# Fitting a Nanobody to an Aromatic Helical Surface

How does a binder cover exposed aromatic rings while accommodating the polar groups beside them? That is the problem at this site on a gammaproteobacterial disulfide isomerase/thiol-disulfide oxidase. All structures and binding outcomes here come from computation, not from measurement.

Target sequence: MWQKMEKASWILDGKKDAPVVLYVFADPFCPYCKQFWQQARPWVESGKVQLRTLLVGVIKPESPATAAAILAAKDPAKTWHDYEASAGKMKLEVPAFIPRRR

Starting nanobody: QVQLVESGGGLVQAGGSLRLSCAVSGRTSSITSVGWFRQAPGKEREFVATIFWSFGIPLYADSVKGRFTISRDTAKNMVFLQMNSLKIEDTALYYCAVELRGSKSSDDIEKLYAYWGQGTQVTVSS

Modelled complex:
Amino acid sequence: MWQKMEKASWILDGKKDAPVVLYVFADPFCPYCKQFWQQARPWVESGKVQLRTLLVGVIKPESPATAAAILAAKDPAKTWHDYEASAGKMKLEVPAFIPRRR
Amino acid sequence: QVQLVESGGGLVQAGGSLRLSCAVSGRTSSITSVGWFRQAPGKEREFVATIFWSFGIPLYADSVKGRFTISRDTAKNMVFLQMNSLKIEDTALYYCAVELRGSKSSDDIEKLYAYWGQGTQVTVSS
Repeated sequence: MWQKMEKASWILDGKKDAPVVLYVFADPFCPYCKQFWQQARPWVESGKVQLRTLLVGVIKPESPATAAAILAAKDPAKTWHDYEASAGKMKLEVPAFIPRRR
Repeated sequence: QVQLVESGGGLVQAGGSLRLSCAVSGRTSSITSVGWFRQAPGKEREFVATIFWSFGIPLYADSVKGRFTISRDTAKNMVFLQMNSLKIEDTALYYCAVELRGSKSSDDIEKLYAYWGQGTQVTVSS
């Protein structure tokens, strides 16, 4: 799992040179994910921990589109940070047309 | 407002195992993490391990990775440190400490921890 997660697309939260690397799965509507994000702030802000977030879309029908909007943002890491800092209340710019993949 | 009581320390031969327990009581609704620190004679206190309360995600100091395991029981507000393959250099007074919501970041990890236990002695002999 860890080796595959290193190759997967993830969002950096923290400094890339932070010595402790944590891989986390997060859904934009997951309340426990938001609690952990808050718990991690002092550790991330001190430069000791970096979070590598794999966004998933499984909790609500809106989750895939919300995750896609974050990943499509100009700065996904900042967008994810601001979204979680707002407790998920920040409005995201969702494209008027979302491509379908089959 | 938060009390921590460590137990499980003692004397053990090198290569042996001990399990430390930490009971957390008082106002526990805002726990961020519960961790273990240790202080050997003549040395500064150092971080050993912590566990984030949300998903039970552990962090370890490099010196104990692969040998120590931290775990928690949220129903009982208890944290455990399983110490395997003990070495003489693991000899120290082991402290349990709690980080509460709202801690400020610091270069010194100890400053994240608001409440501390009195410690339990672990002595590893040859």

Numbering is sequential along each chain, with no antibody scheme applied. The target presents Tyr32, Phe36 and Trp43 on helical segments, with Gln35, Gln39 and Ser46 among them and Val20 and Leu22 on an adjacent strand. Every substitution is in the nanobody, and each design is compared with the current lead, initially the starting sequence.

## The surroundings of Trp43

Q: Binder Leu59, in CDR2, packs against target Leu22 and Trp43. Is the L59W variant a stronger binder?

A: No, it is predicted to be far weaker. No reliable pose emerges, perhaps because the indole is too bulky for this spot.

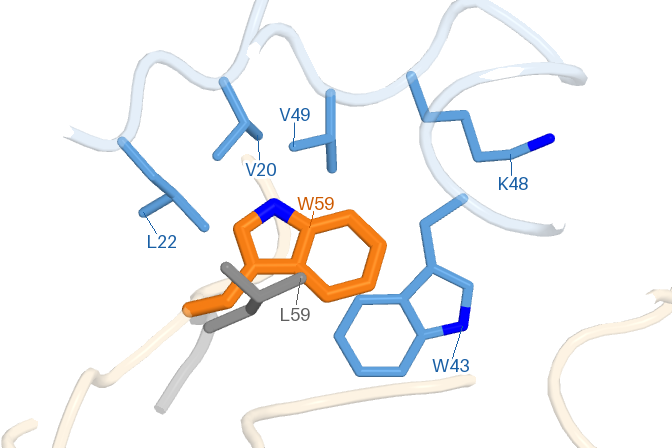
L59W near target Leu22 and Trp43, with the old side chain gray, the new one orange and target residues blue. Here and below, any dashes link polar atoms that lie close in one sampled model; some don't hold up in repeat predictions, and the text doesn't count them.

Q: In CDR3, Ser106 grazes target Ser46, and Ile109 rests on Trp43 and Lys48. How does a design with S106I and I109L bind?

A: About as well as the current lead, in the model, so neither is kept. Both positions retain their partners, suggesting some tolerance here.

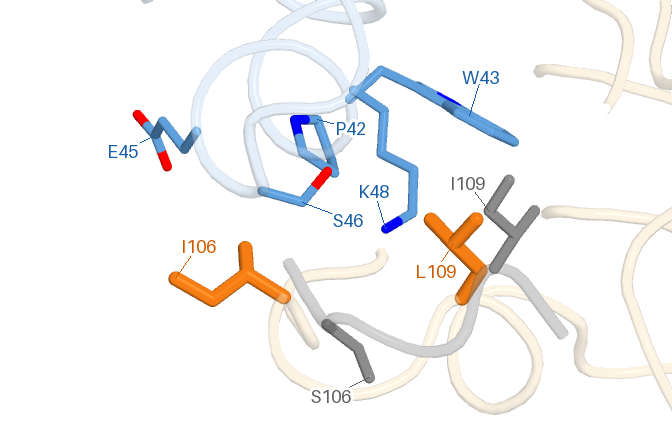
S106I and I109L near target Trp43, Ser46 and Lys48.

Q: Binder Thr32, in CDR1, touches target Gln39, while Leu59 meets Leu22 and Trp43. If the current lead acquires T32L and L59M, which way does binding move?

A: Sharply downward, by prediction, with no dependable pose. Both side chains lengthen and may crowd the interface, but either could be responsible.

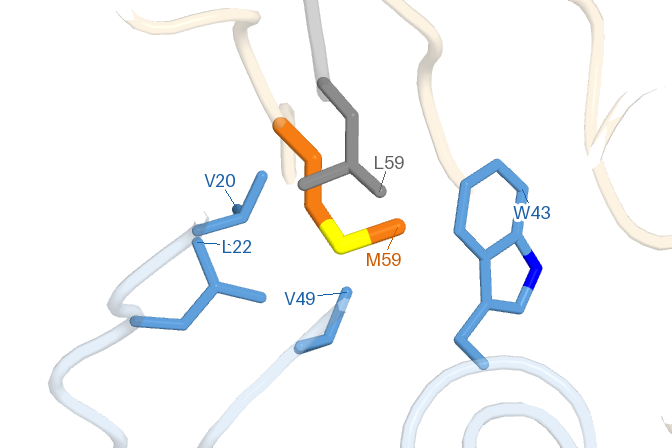
L59M near target Val20, Leu22 and Trp43.

Q: Binder Ser33, in CDR1, only brushes target Trp43. For someone ordering S33D, is binding better or worse?

A: Much worse, the model predicts, and it cannot place the binder confidently. There may be little room for anything beyond serine, and burying a carboxylate would add a cost.

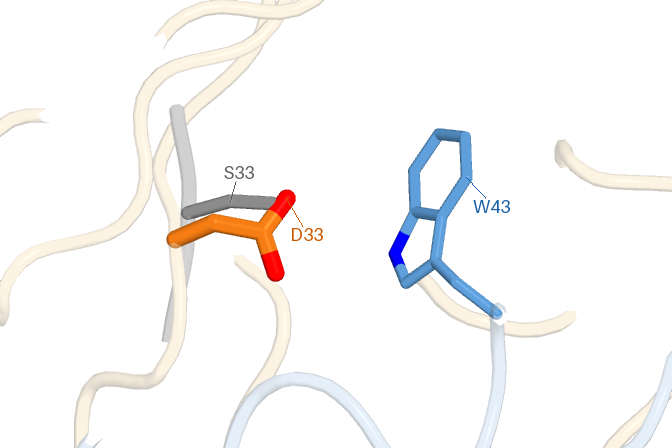
S33D beside target Trp43.

## The CDR2 and CDR3 flanks

Q: Binder Ile57, in CDR2, packs on target Leu22 and Phe36. How does I57L alter the interaction?

A: The predicted interaction is enhanced, and this becomes the current lead. Leu57 keeps Phe36 but loses Leu22, and binder Phe52 slips off Phe36, so the contacts do not explain the gain.

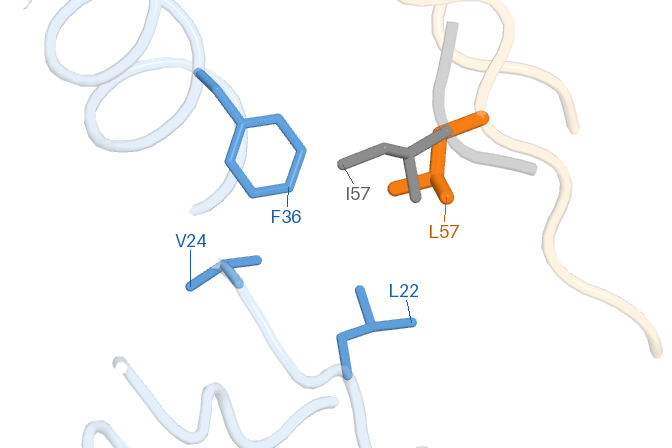
I57L near target Leu22, Val24 and Phe36.

Q: Binder Leu112, in CDR3, lies against target Pro42 and Trp43. Is L112Y a tighter or looser binder?

A: Looser, as modelled. Tyr112 keeps that packing and hydrogen-bonds to Ser46 and the Pro42 backbone, while binder Glu99 loses packing on Trp43. The new bonds may not repay the cost of removing water from their partners.

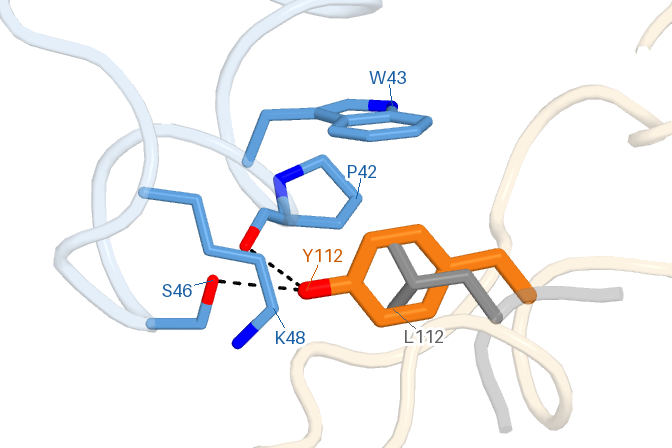
L112Y near target Pro42, Trp43 and Ser46.

Q: Binder Leu59 contacts target Leu22 and Trp43, and Ser106 skims Ser46. Does L59W with S106D make a stronger binder?

A: No, predicted binding is far weaker, with no trustworthy pose. L59W behaved this way alone, so we learn little about Asp106.

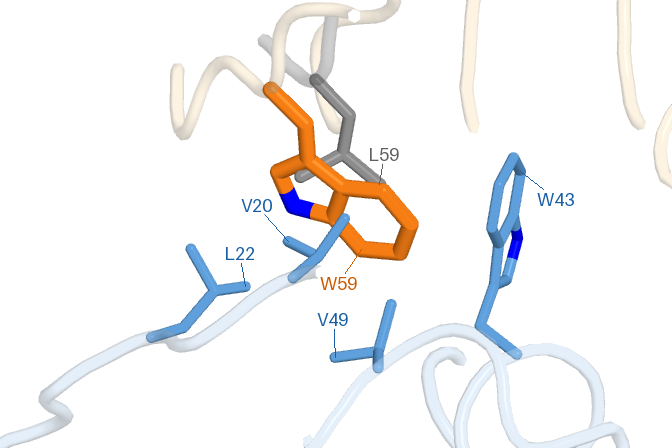
L59W near target Val20, Leu22, Trp43 and Val49.

Q: Binder Phe55, in CDR2, covers target Tyr32, Gln35 and Phe36, while Ser105, in CDR3, meets Pro42, Glu45 and Ser46. How does a design with F55M and S105A compare?

A: It is predicted to bind more tightly, and both substitutions carry forward. Met55 packs on Tyr32, Cys33 and Phe36, and Ala105 keeps serine's partners. Binder Ser54 gains a hydrogen bond to the Tyr32 backbone. Flexible methionine may let CDR2 settle better, though neither change is tested alone.

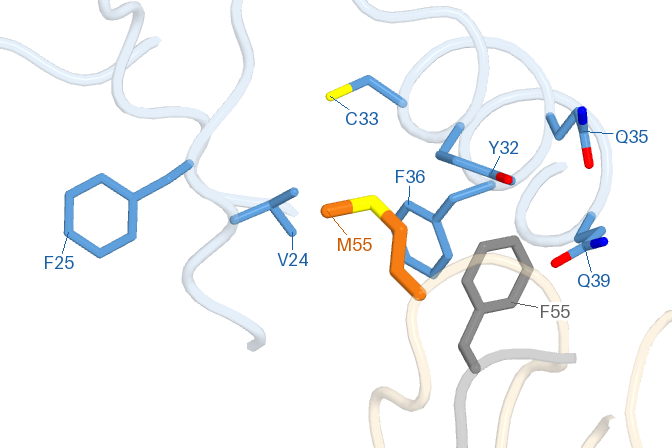
F55M near target Tyr32, Cys33, Gln35 and Phe36.

## The central aromatic patch and its rim

Q: Binder Ser33 lightly touches target Trp43, and Ala105 packs on Pro42, Glu45 and Ser46. Where would S33I with A105S move binding?

A: Steeply downward, the model suggests. Ile33 only grazes Gln39 and Trp43, Ser105 loses Pro42, and binder Glu99 loses its hydrogen bond to Trp43. Earlier leads accommodated Ser105, so crowding at position 33 is the likelier, though unproven, cause.

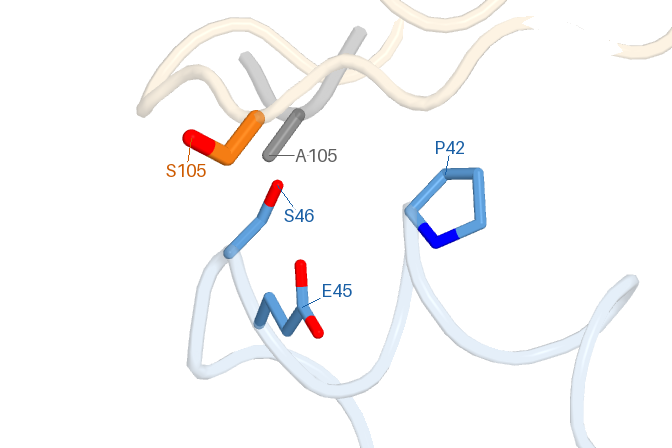
A105S near target Pro42, Glu45 and Ser46.

Q: Binder Phe52, in CDR2, spans target Phe36, Gln39 and Trp43. Would ordering F52W get you better or worse binding?

A: Neither; predicted binding is about the same, and Phe52 stays. Trp52 adds Leu22, but binder Leu59 trades Leu22 for Val20 and Leu57 loses a contact with Val24. The bigger ring seems merely to redistribute the packing.

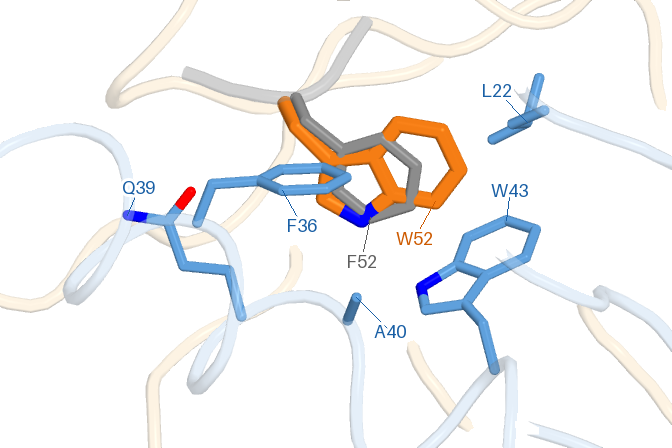
F52W near target Leu22, Phe36, Gln39 and Trp43.

Q: Binder Glu99, in CDR3, hydrogen-bonds to target Trp43, and Ser106 brushes Ser46 and Lys48. What do E99Y and S106G do to the interaction?

A: They greatly diminish it in the prediction. Tyr99 packs on Pro42 without the Trp43 bond, Gly106 makes no lasting contact, and Ala105 loses its packing. A missing acceptor for the indole NH, a floppier loop, or both may be responsible.

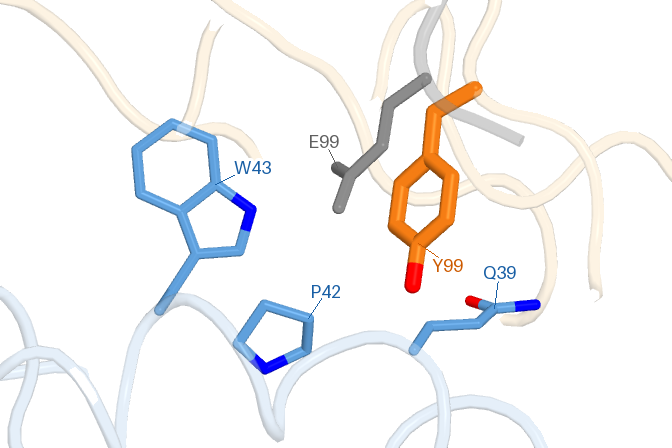
E99Y near target Gln39, Pro42 and Trp43.

Q: Binder Pro58, in CDR2, makes only glancing contact with target Leu22. Is P58W tighter or looser?

A: Far looser, by computation. Trp58 also just grazes Leu22, so the contacts offer no explanation. Proline may be holding the backbone in shape between residues 57 and 59.

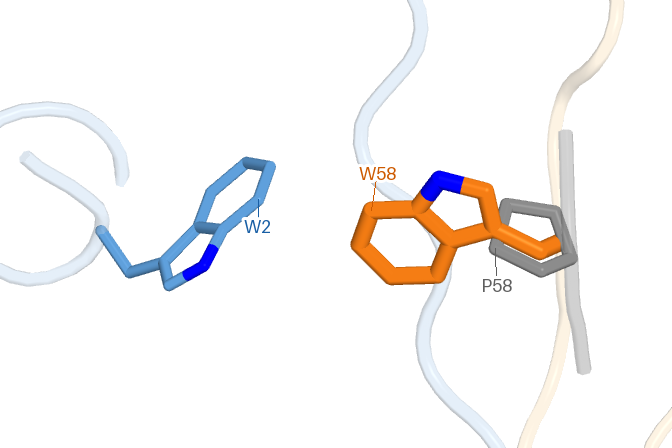
P58W shown with target Trp2.

Q: Binder Ala105 sits against target Pro42, Glu45 and Ser46, and the Asp107 backbone hydrogen-bonds to Lys48. Is the variant with A105L and D107E stronger?

A: No, it is expected to be much weaker. Glu107 preserves the backbone bond, but Leu105 loses Ser46, and binder Ser54 loses its bond to Tyr32. Leucine may be too large to nestle here, though the effects cannot be separated.

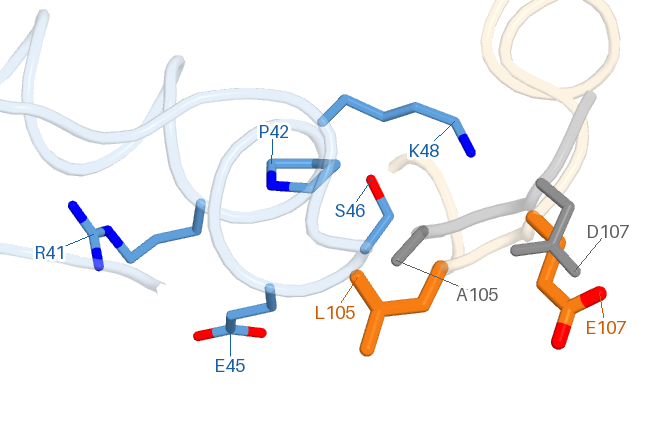
A105L and D107E near target Pro42, Glu45, Ser46 and Lys48.

## Around Gln39 and along the helix

Q: Binder Ser54, in CDR2, packs on target Gln35 and hydrogen-bonds to Gln39 and the Tyr32 and Phe36 backbones. Leu57 touches Val24 and Phe36. How does a design with S54T and L57I bind?

A: More tightly, the model predicts, and it becomes the current lead. Thr54 packs on Tyr32 and Gln35 and hydrogen-bonds to Gln35 and Gln39, while Ile57 keeps only Phe36. Since leucine earlier outperformed isoleucine, threonine's added methyl plausibly drives the gain, but it is not isolated.

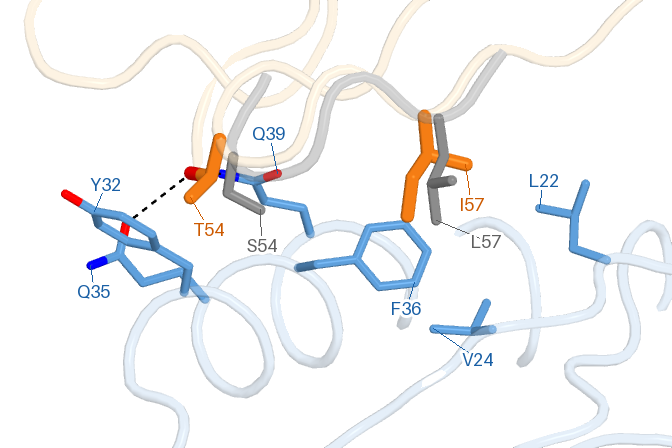
S54T and L57I near target Tyr32, Gln35, Phe36 and Gln39.

Q: Binder Phe52 packs across target Phe36, Gln39 and Trp43. If it is changed by F52G, which way does binding go?

A: Far downward, in the prediction, and no convincing pose remains. Removing the ring probably leaves a hole at the center of the interface, one that either phenylalanine or tryptophan can fill.

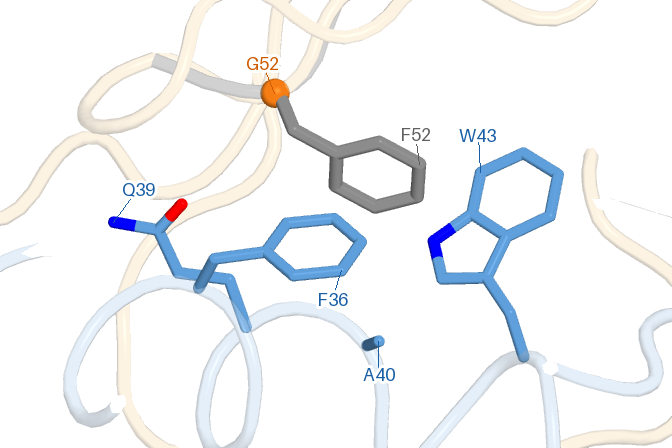
F52G laid onto the earlier design's pose, near target Phe36, Gln39 and Trp43.

Q: Binder Thr32 touches target Gln39, and Leu112 rests on Trp43. Is a design with T32S and L112Y better or worse to order?

A: Neither; modelled binding is about level, so the current lead stands. Ser32 keeps Gln39, and Tyr112 again hydrogen-bonds to Ser46 and the Pro42 backbone. Ser32 or the intervening substitutions may offset tyrosine's earlier penalty.

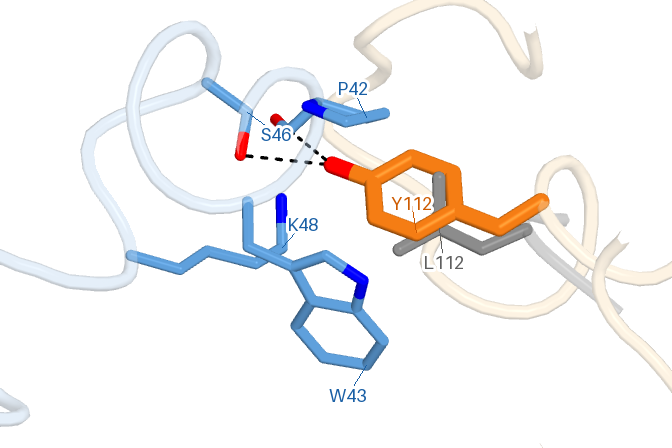
L112Y near target Pro42, Trp43, Ser46 and Lys48.

## What this target wants

The best design carries S54T, F55M and S105A, with position 57 back at isoleucine. It is predicted to bind far better than the start, with a confidently modelled interface.

Final nanobody: QVQLVESGGGLVQAGGSLRLSCAVSGRTSSITSVGWFRQAPGKEREFVATIFWTMGIPLYADSVKGRFTISRDTAKNMVFLQMNSLKIEDTALYYCAVELRGSKASDDIEKLYAYWGQGTQVTVSS

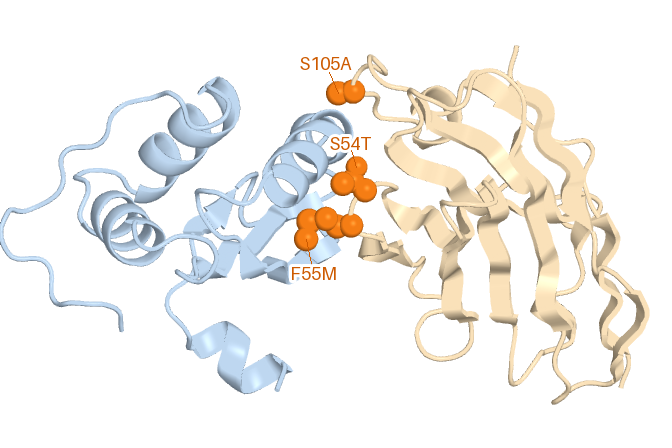
The final complex, with the target pale blue, the binder pale orange and side chains that differ from the start as orange spheres.

The predictions favor enclosing target Trp43 with binder Phe47, Thr50, Leu59, Ile109, Leu112 and Tyr113, with Glu99 supplying a hydrogen bond. Binder position 52 needs an aromatic ring to bridge Trp43 and Phe36. Toward target Tyr32 and Phe36, the favored combination is a small hydroxyl-bearing threonine at 54, flexible methionine at 55 and a branched aliphatic residue at 57. CDR3 does best with compact alanine at 105, while the backbone at 107 holds target Lys48.

The predictions argue against tryptophan at binder positions 58 or 59, glycine at 52 and aspartate at 33. Designs enlarging 32, 33, 99 or 105 alongside another substitution also fare poorly. Tyrosine at 112 adds hydrogen bonds without improving predicted binding, so judge a side chain by how it fits its neighbors as well as by what it touches.